# Designing a minibinder for a Pseudoalteromonas YceI-like protein

The target is a lipid/polyisoprenoid-binding YceI-like domain-containing protein from Pseudoalteromonas.

Target sequence: MLYRVLIILLLLFKCTTANAFEDYNFLNGEWTCKMKSVLENDAILEVDSHITTSIKNLNSYAKSFFKIYFKQNPDLASIISVESSEKMDFEGDIMISFDSKTHKTDLIKDELNIFSPESVKSFTRGPSVTVKSKIQKIDDETITLIGIPAKDVINCFKAQKSAV

Starting binder: MRSPEERKRAISLLIDLLRKLKENPPSGRVGPELIVIVQLMLENLKDDPDYEELKRAVEAFVRSQQ

Computed backbone of the complex, before any changes:
Amino acid sequence: MLYRVLIILLLLFKCTTANAFEDYNFLNGEWTCKMKSVLENDAILEVDSHITTSIKNLNSYAKSFFKIYFKQNPDLASIISVESSEKMDFEGDIMISFDSKTHKTDLIKDELNIFSPESVKSFTRGPSVTVKSKIQKIDDETITLIGIPAKDVINCFKAQKSAV
Amino acid sequence: MRSPEERKRAISLLIDLLRKLKENPPSGRVGPELIVIVQLMLENLKDDPDYEELKRAVEAFVRSQQ
Repeated sequence: MLYRVLIILLLLFKCTTANAFEDYNFLNGEWTCKMKSVLENDAILEVDSHITTSIKNLNSYAKSFFKIYFKQNPDLASIISVESSEKMDFEGDIMISFDSKTHKTDLIKDELNIFSPESVKSFTRGPSVTVKSKIQKIDDETITLIGIPAKDVINCFKAQKSAV
Repeated sequence: MRSPEERKRAISLLIDLLRKLKENPPSGRVGPELIVIVQLMLENLKDDPDYEELKRAVEAFVRSQQ
């Protein structure tokens, strides 16, 4: 038992002391991520994303649901889904997302009447922007992504296949 | 079909979202998707008298993120 602890400690000392993570493999797989943002005039933006991350390929695919409503009447909402992919790179605890592509947009409901169904159906391209996030690993199945510089917080949980 | 009240609300939401993104640039995985949402909200306003001004504001913001 003691020699196993010593081996683990030696492996830890083999890594540079400045690194945030040993590797990024904990990010690999399927995640459910949530963000909530309060806009002006009591409007609320909620985002629910289902993200498949491949550390081997340094890319991800997401299907995200954007819900907009007002606090006073949350049952009156607009919901649009976006399917996208991006490439990733890493510097310490910073995730760098780039070369984003929008694959599909779908208008689920639009009770606020803020979208054009025709424009959503015909949408072919979003901008390619580079964004940065700080990764806070809580455990192997729970992370927080914090935007840089905006500091918006996205809470992510590893997707589970087992029934509850 | 939009009522005048719905059109005013749509413009206000677009301006508020754009202001939020200017002050707190989109980040992480959903950042590029939020810009797509802004672009789609703009296109809903194609026939509005203020469309060209709103379009210029959105386009200027997008360029500043590239």

All structures and binding effects described here are computed predictions, and none has been measured.

## The first helix and the central polar site

The first variant changes the binder by R9K/L13A. R9 lies against target F70 and hydrogen-bonds to the L112 backbone, while L13 touches target I68, F70 and I114. The pair is predicted to be harmful. K9 finds no stable partner and A13 only grazes I114, probably leaving this hydrophobic patch poorly covered.

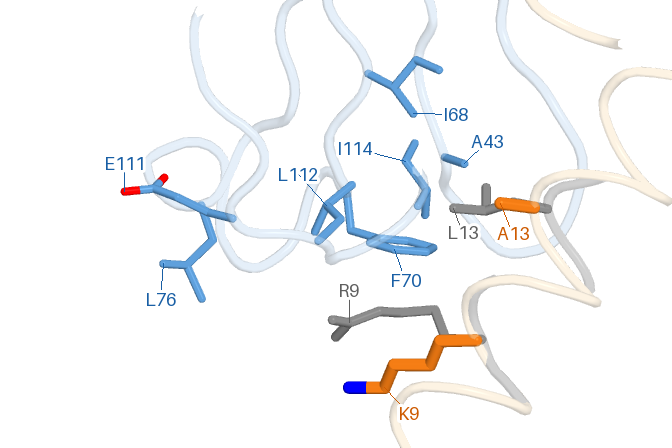
L13A and R9K near target I68, F70, L112 and I114, with old side chains gray, new ones orange and target residues blue. Throughout, dashed lines are the polar contacts of just the one model drawn; some don't hold up in repeat predictions, and the text doesn't count them.

A10N/L13K/E33Y/Q39N spans two helices. A10 and L13 meet target I114, E33 hydrogen-bonds to target S64 and S84, and Q39 skims F123. The modelled interface deteriorates sharply. The binder shifts, Y33 loses the serine bonds, and K13 brings charge to a nonpolar patch, either of which could be costly.

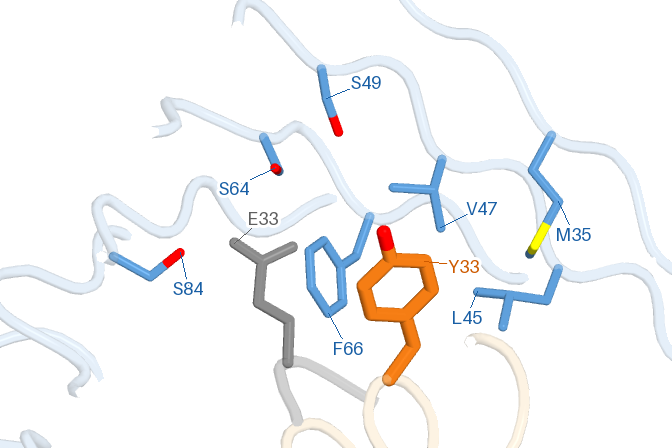
E33Y beside target M35, V47, S64, F66 and S84.

R9G/A10R/L17P/I37L alters the residues facing target F70, I114, L39 and F66, respectively. It ranks far lower. G9 and P17 lose most of their contact, while L37 trades target I80 for I68. Glycine and proline may also destabilize the first helix.

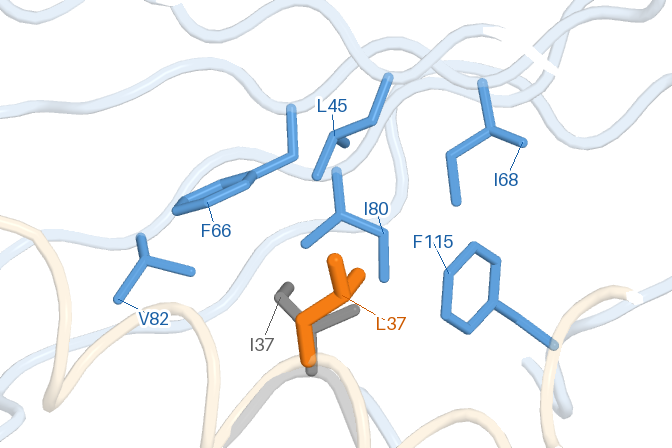
I37L among target F66, I68, I80 and F115.

R2M/E33Q changes a contact with target N113 and the glutamate between target S64 and S84. Predicted affinity increases, making this the incumbent. M2 hardly reaches N113, but Q33 keeps both serine bonds and adds bonds to the target backbone at A62 and V82. An amide can donate hydrogen bonds as well as accept them, which may help, though neither change is tested alone.

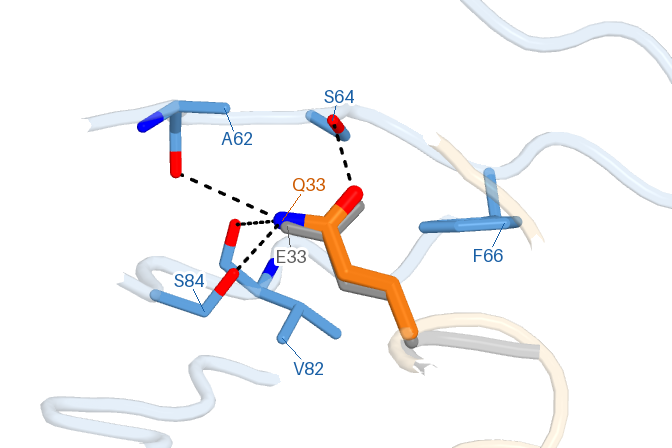
E33Q with target A62, S64, V82 and S84.

## Flanking hydrogen bonds and the connecting loop

In S12A/K20L/L34F/Q65A, the original S12 bonds to target N41, K20 bonds to S37 and forms a salt bridge with D152, L34 touches L45 and F66, and Q65 meets V129. The variant is predicted to be deleterious. F34 reaches additional hydrophobic residues, but this apparently cannot offset losses that include the polar bonds of S12 and K20.

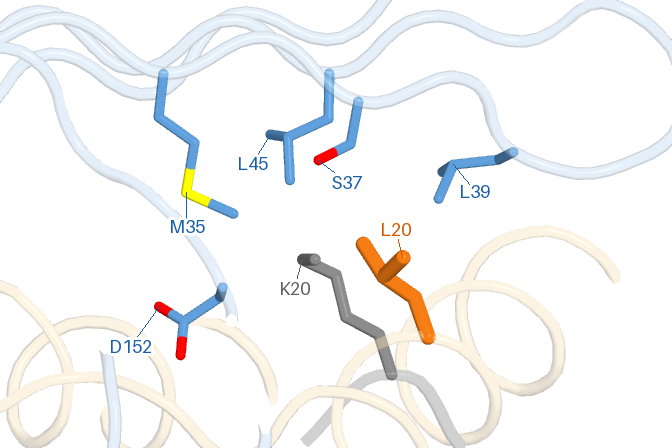
K20L near target S37, L39 and D152.

N24L/N44I replaces two asparagines, one hydrogen-bonded to target K151 and D152, the other to the backbone of target N113, I114 and S116. It ranks lower. L24 touches A150 and I44 stays against I114 and F115, but these nonpolar side chains cannot replace the bonds, a likely reason for the decline.

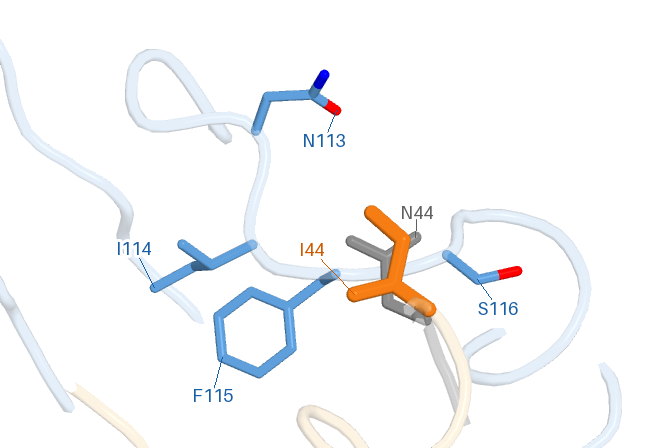
N44I along target N113, I114, F115 and S116.

S27A/Q65M removes a hydroxyl bonded to target S133 and swaps the side chain beside target V129. The effect is predicted to be neutral, so the incumbent stays. A27 still meets L145 and I154, and M65 still meets V129, suggesting that the S133 bond is dispensable.

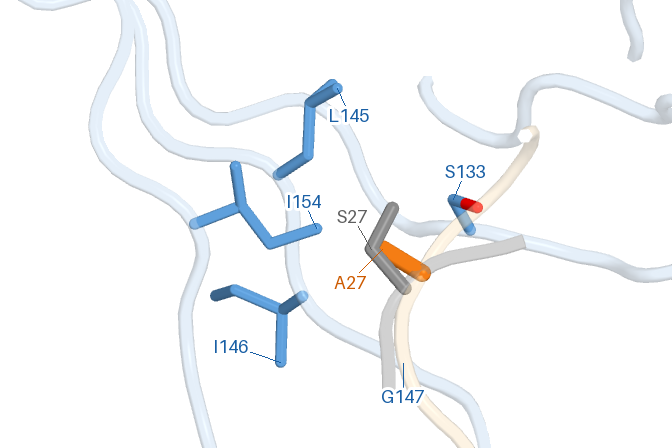
S27A near target S133, L145 and I154.

K20E/L34A/N44S/V62T involves the salt bridge to target D152, the contact with L45, the backbone bonds around I114 and a contact with P127. Predicted affinity decreases. E20 puts negative charge near D152, A34 no longer reaches L45, and S44 bonds only to I114. Each could contribute.

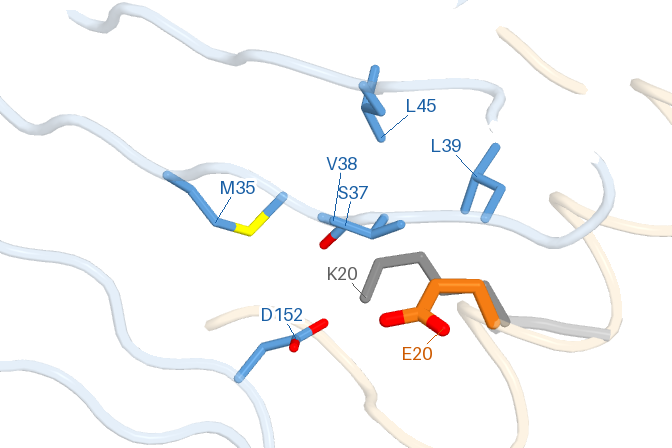
K20E near target S37, L39 and D152.

## The hydrophobic surface around target F66 and F115

L13F/P26Y/Q33N/L34Y enlarges the residues touching target I114, M35 and L45, and shortens the glutamine at the target serines. It is predicted to be very harmful. The aromatic rings find new neighbors, but N33 loses the glutamine's hydrogen bonds, probably for lack of reach. Binder K20 also loses its salt bridge.

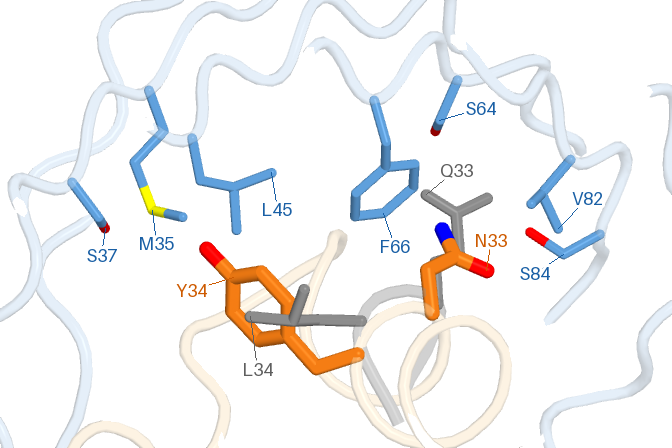
Q33N and L34Y near target M35, L45, S64, F66 and S84.

S12R/S27D/V30I/Q65L changes residues bonded to target N41 and S133, along with those touching F66 and V129. It ranks about level and is set aside. Both bonds disappear and I30 loses F66, while L65 adds a backbone bond to target T130. These positions seem fairly tolerant, though gains and losses may cancel.

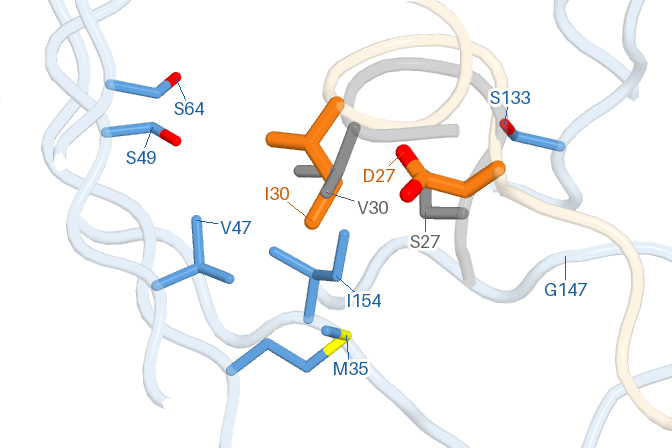
S27D and V30I near target V47, S133 and I154.

Next is L13F/D16E/L40M/E43V. L13 contacts target I68, F70 and I114, D16 sits by E40, L40 nestles among T105, F115, V120 and F123, and E43 brushes S119. The modelled interface deteriorates greatly. M40 adds I80 and V43 settles against S119, while F13 moves from F70 toward L39. Binder Q33 and N44 lose some backbone bonding, but the contacts do not clearly explain so large a drop.

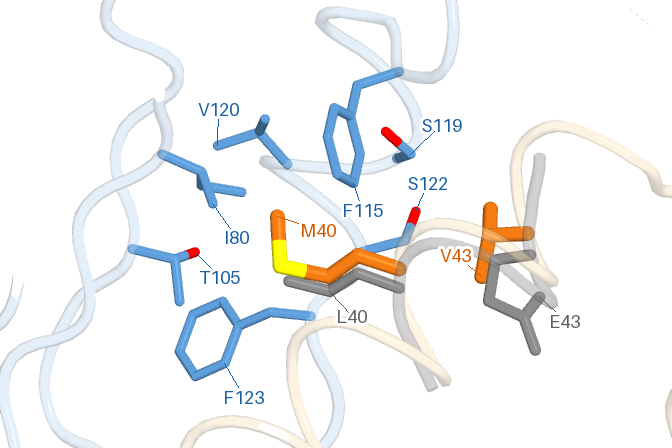
L40M and E43V near target I80, F115, S119 and F123.

L17P/L40M changes the leucine against target L39 and the one beside target F115 and F123. This variant ranks far lower. Both new residues keep those neighbors, yet binder K20 loses its salt bridge. Proline may distort the first helix, although M40 appears only in heavily penalized variants and could share the blame.

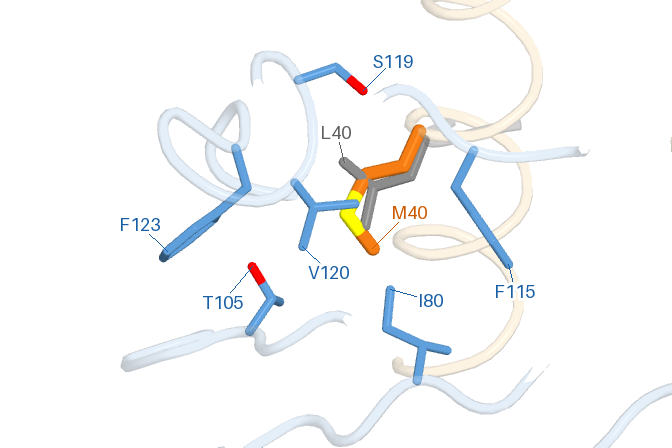
L40M among target I80, T105, F115, V120 and F123.

## The loop and the target strands

In M2W/R9Q/P25L/P32Q, M2 starts with little contact, R9 bonds to the target L112 backbone, P25 touches P149 and A150, and P32 touches V129 and V131. The set is predicted to be deleterious. W2 gains contact with N113 and Q32 bonds to V129, but Q9 loses L112 and L25 moves to V131. Removing the prolines may also loosen the loop and the start of the second helix.

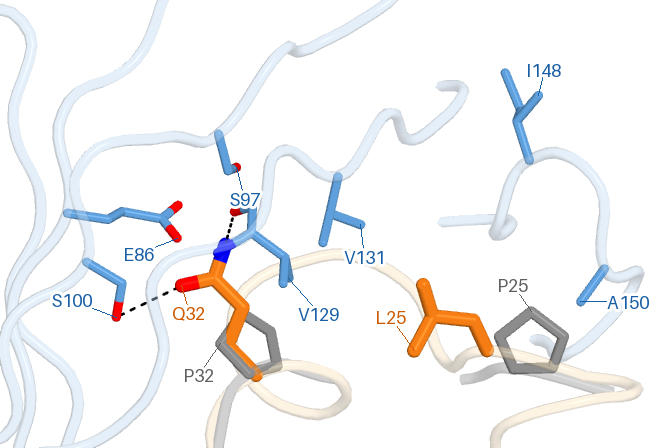
P32Q and P25L near target S100, V129, V131 and A150.

S12T/R19K/S27P/I37V changes the partners of target N41, E40, S133 and F66, respectively. The modelled interface improves, and this becomes the incumbent. P27 lies against target L145, I146, G147, D152, V153 and I154. T12 stays beside N41, K19 keeps the E40 salt bridge, and V37 retains F66, I80 and F115. A stiffer, better-fitting loop is a plausible cause, but proline's share is not isolated.

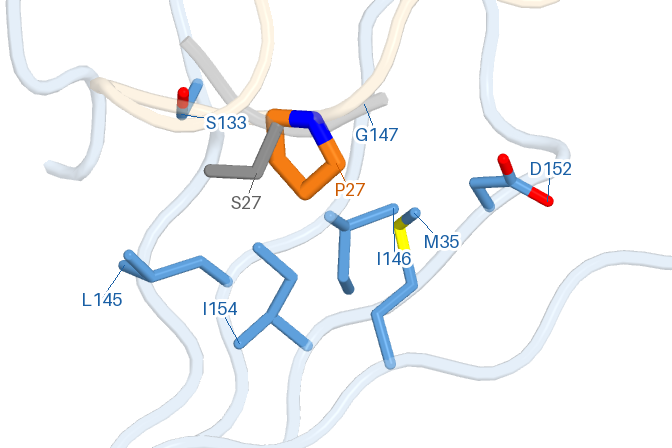
S27P beside target L145, I146, G147, D152 and I154.

T12L/E23D alters a contact with target N41 and a marginal one with target P149. It is predicted to be harmless but brings no gain, so it is not kept. Both new side chains make only glancing contact, consistent with peripheral positions.

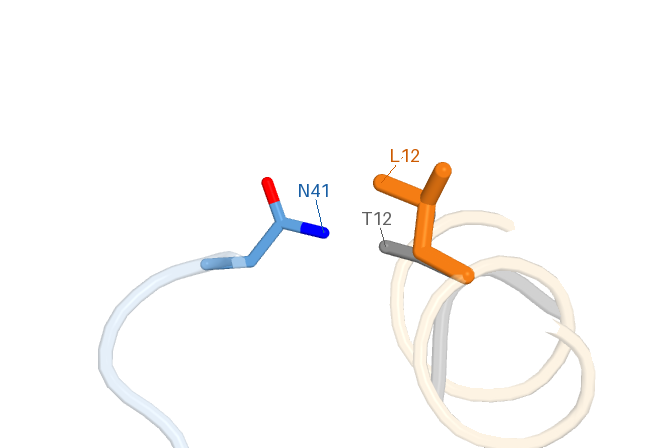
T12L next to target N41.

## The second helix and its neighbors

P27R/Q33T/M41F/V62I replaces the proline by target L145, the glutamine at S64 and S84, and the residues touching F115 and P127. Predicted affinity decreases. The binder shifts, R27 moves to P149 and A150, and T33 loses the serine bonds. F41 and I62 also shed contacts, so the damage is probably shared.

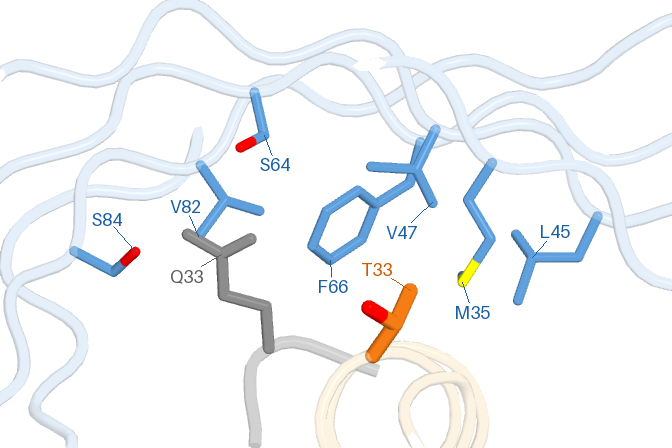
Q33T near target L45, V47, S64, F66 and S84.

With M1V/L34N/V62M/Q65L, the outgoing residues graze target N113 and touch L45, P127 and V129, respectively. The variant ranks lower. N34 keeps F66 but loses L45, and M62 drifts from P127. A polar amide likely suits the greasy site at binder position 34 poorly.

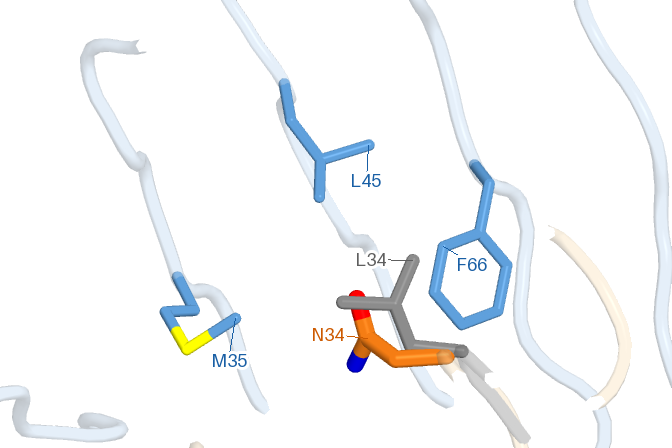
L34N beside target M35, L45 and F66.

R29P/Q33E changes an arginine that bonds to target S60 and forms a salt bridge with E86, and restores the glutamate at the serines. The pair is predicted to be neutral and is not adopted. P29 keeps I51 and A62 without the polar bonds, while E33 holds S64 and S84. Proline is often tolerated at a helix start, and the result cautions against crediting Q33 alone for the earlier gain.

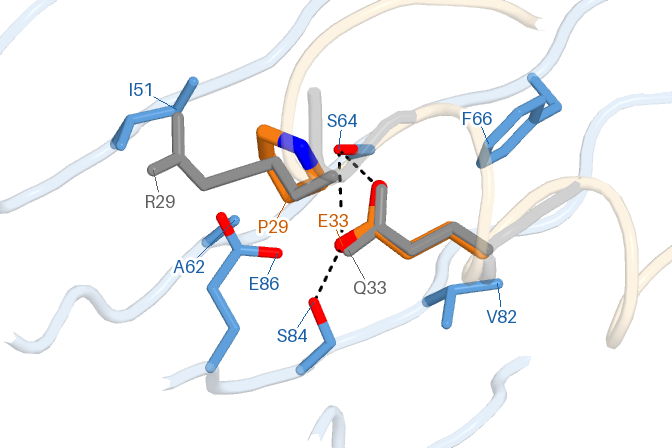
Q33E and R29P near target I51, A62, S64, S84 and E86.

## What the target wants

The best design carries R2M/S12T/R19K/S27P/E33Q/I37V. It ranks higher than the start, and its interface is predicted with confidence.

Final binder: MMSPEERKRAITLLIDLLKKLKENPPPGRVGPQLIVVVQLMLENLKDDPDYEELKRAVEAFVRSQQ

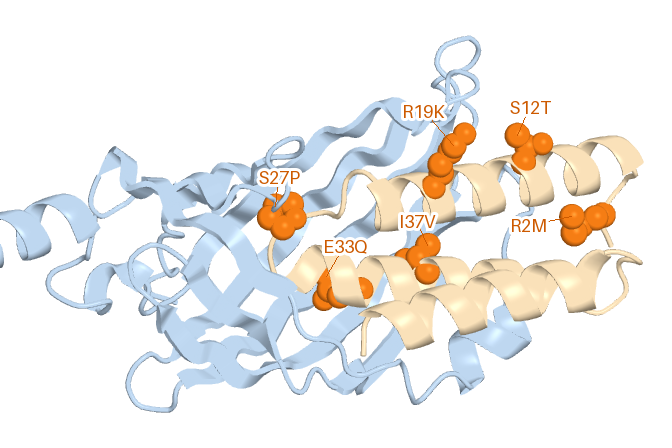
The final complex, with the target pale blue, the binder pale orange and side chains that differ from the start as orange spheres.

Because changes come in groups, preferences at single positions are inferences. The predictions favor medium-sized aliphatic side chains in the core: binder L13 at target I68 and I114, L17 at L39, L34 at L45 and F66, V37 or I37 at F66 and I80, and L40 at F115 and F123. Variants that replace those leucines with smaller, larger or polar residues all rank lower.

They also favor polar side chains of the right reach. Binder position 33 suits glutamine or glutamate, which bond to target S64 and S84. Binder R9 and N44 bond to the target backbone around L112 to I114, and K20 pairs with target D152. Proline at binder position 27 fits well near target L145 and I154, while positions 12 and 65 appear permissive.

The things to avoid are proline within the first helix, negative charge at binder position 20, and giving up the hydrogen bonds at positions 33 and 44 for extra hydrophobic contact.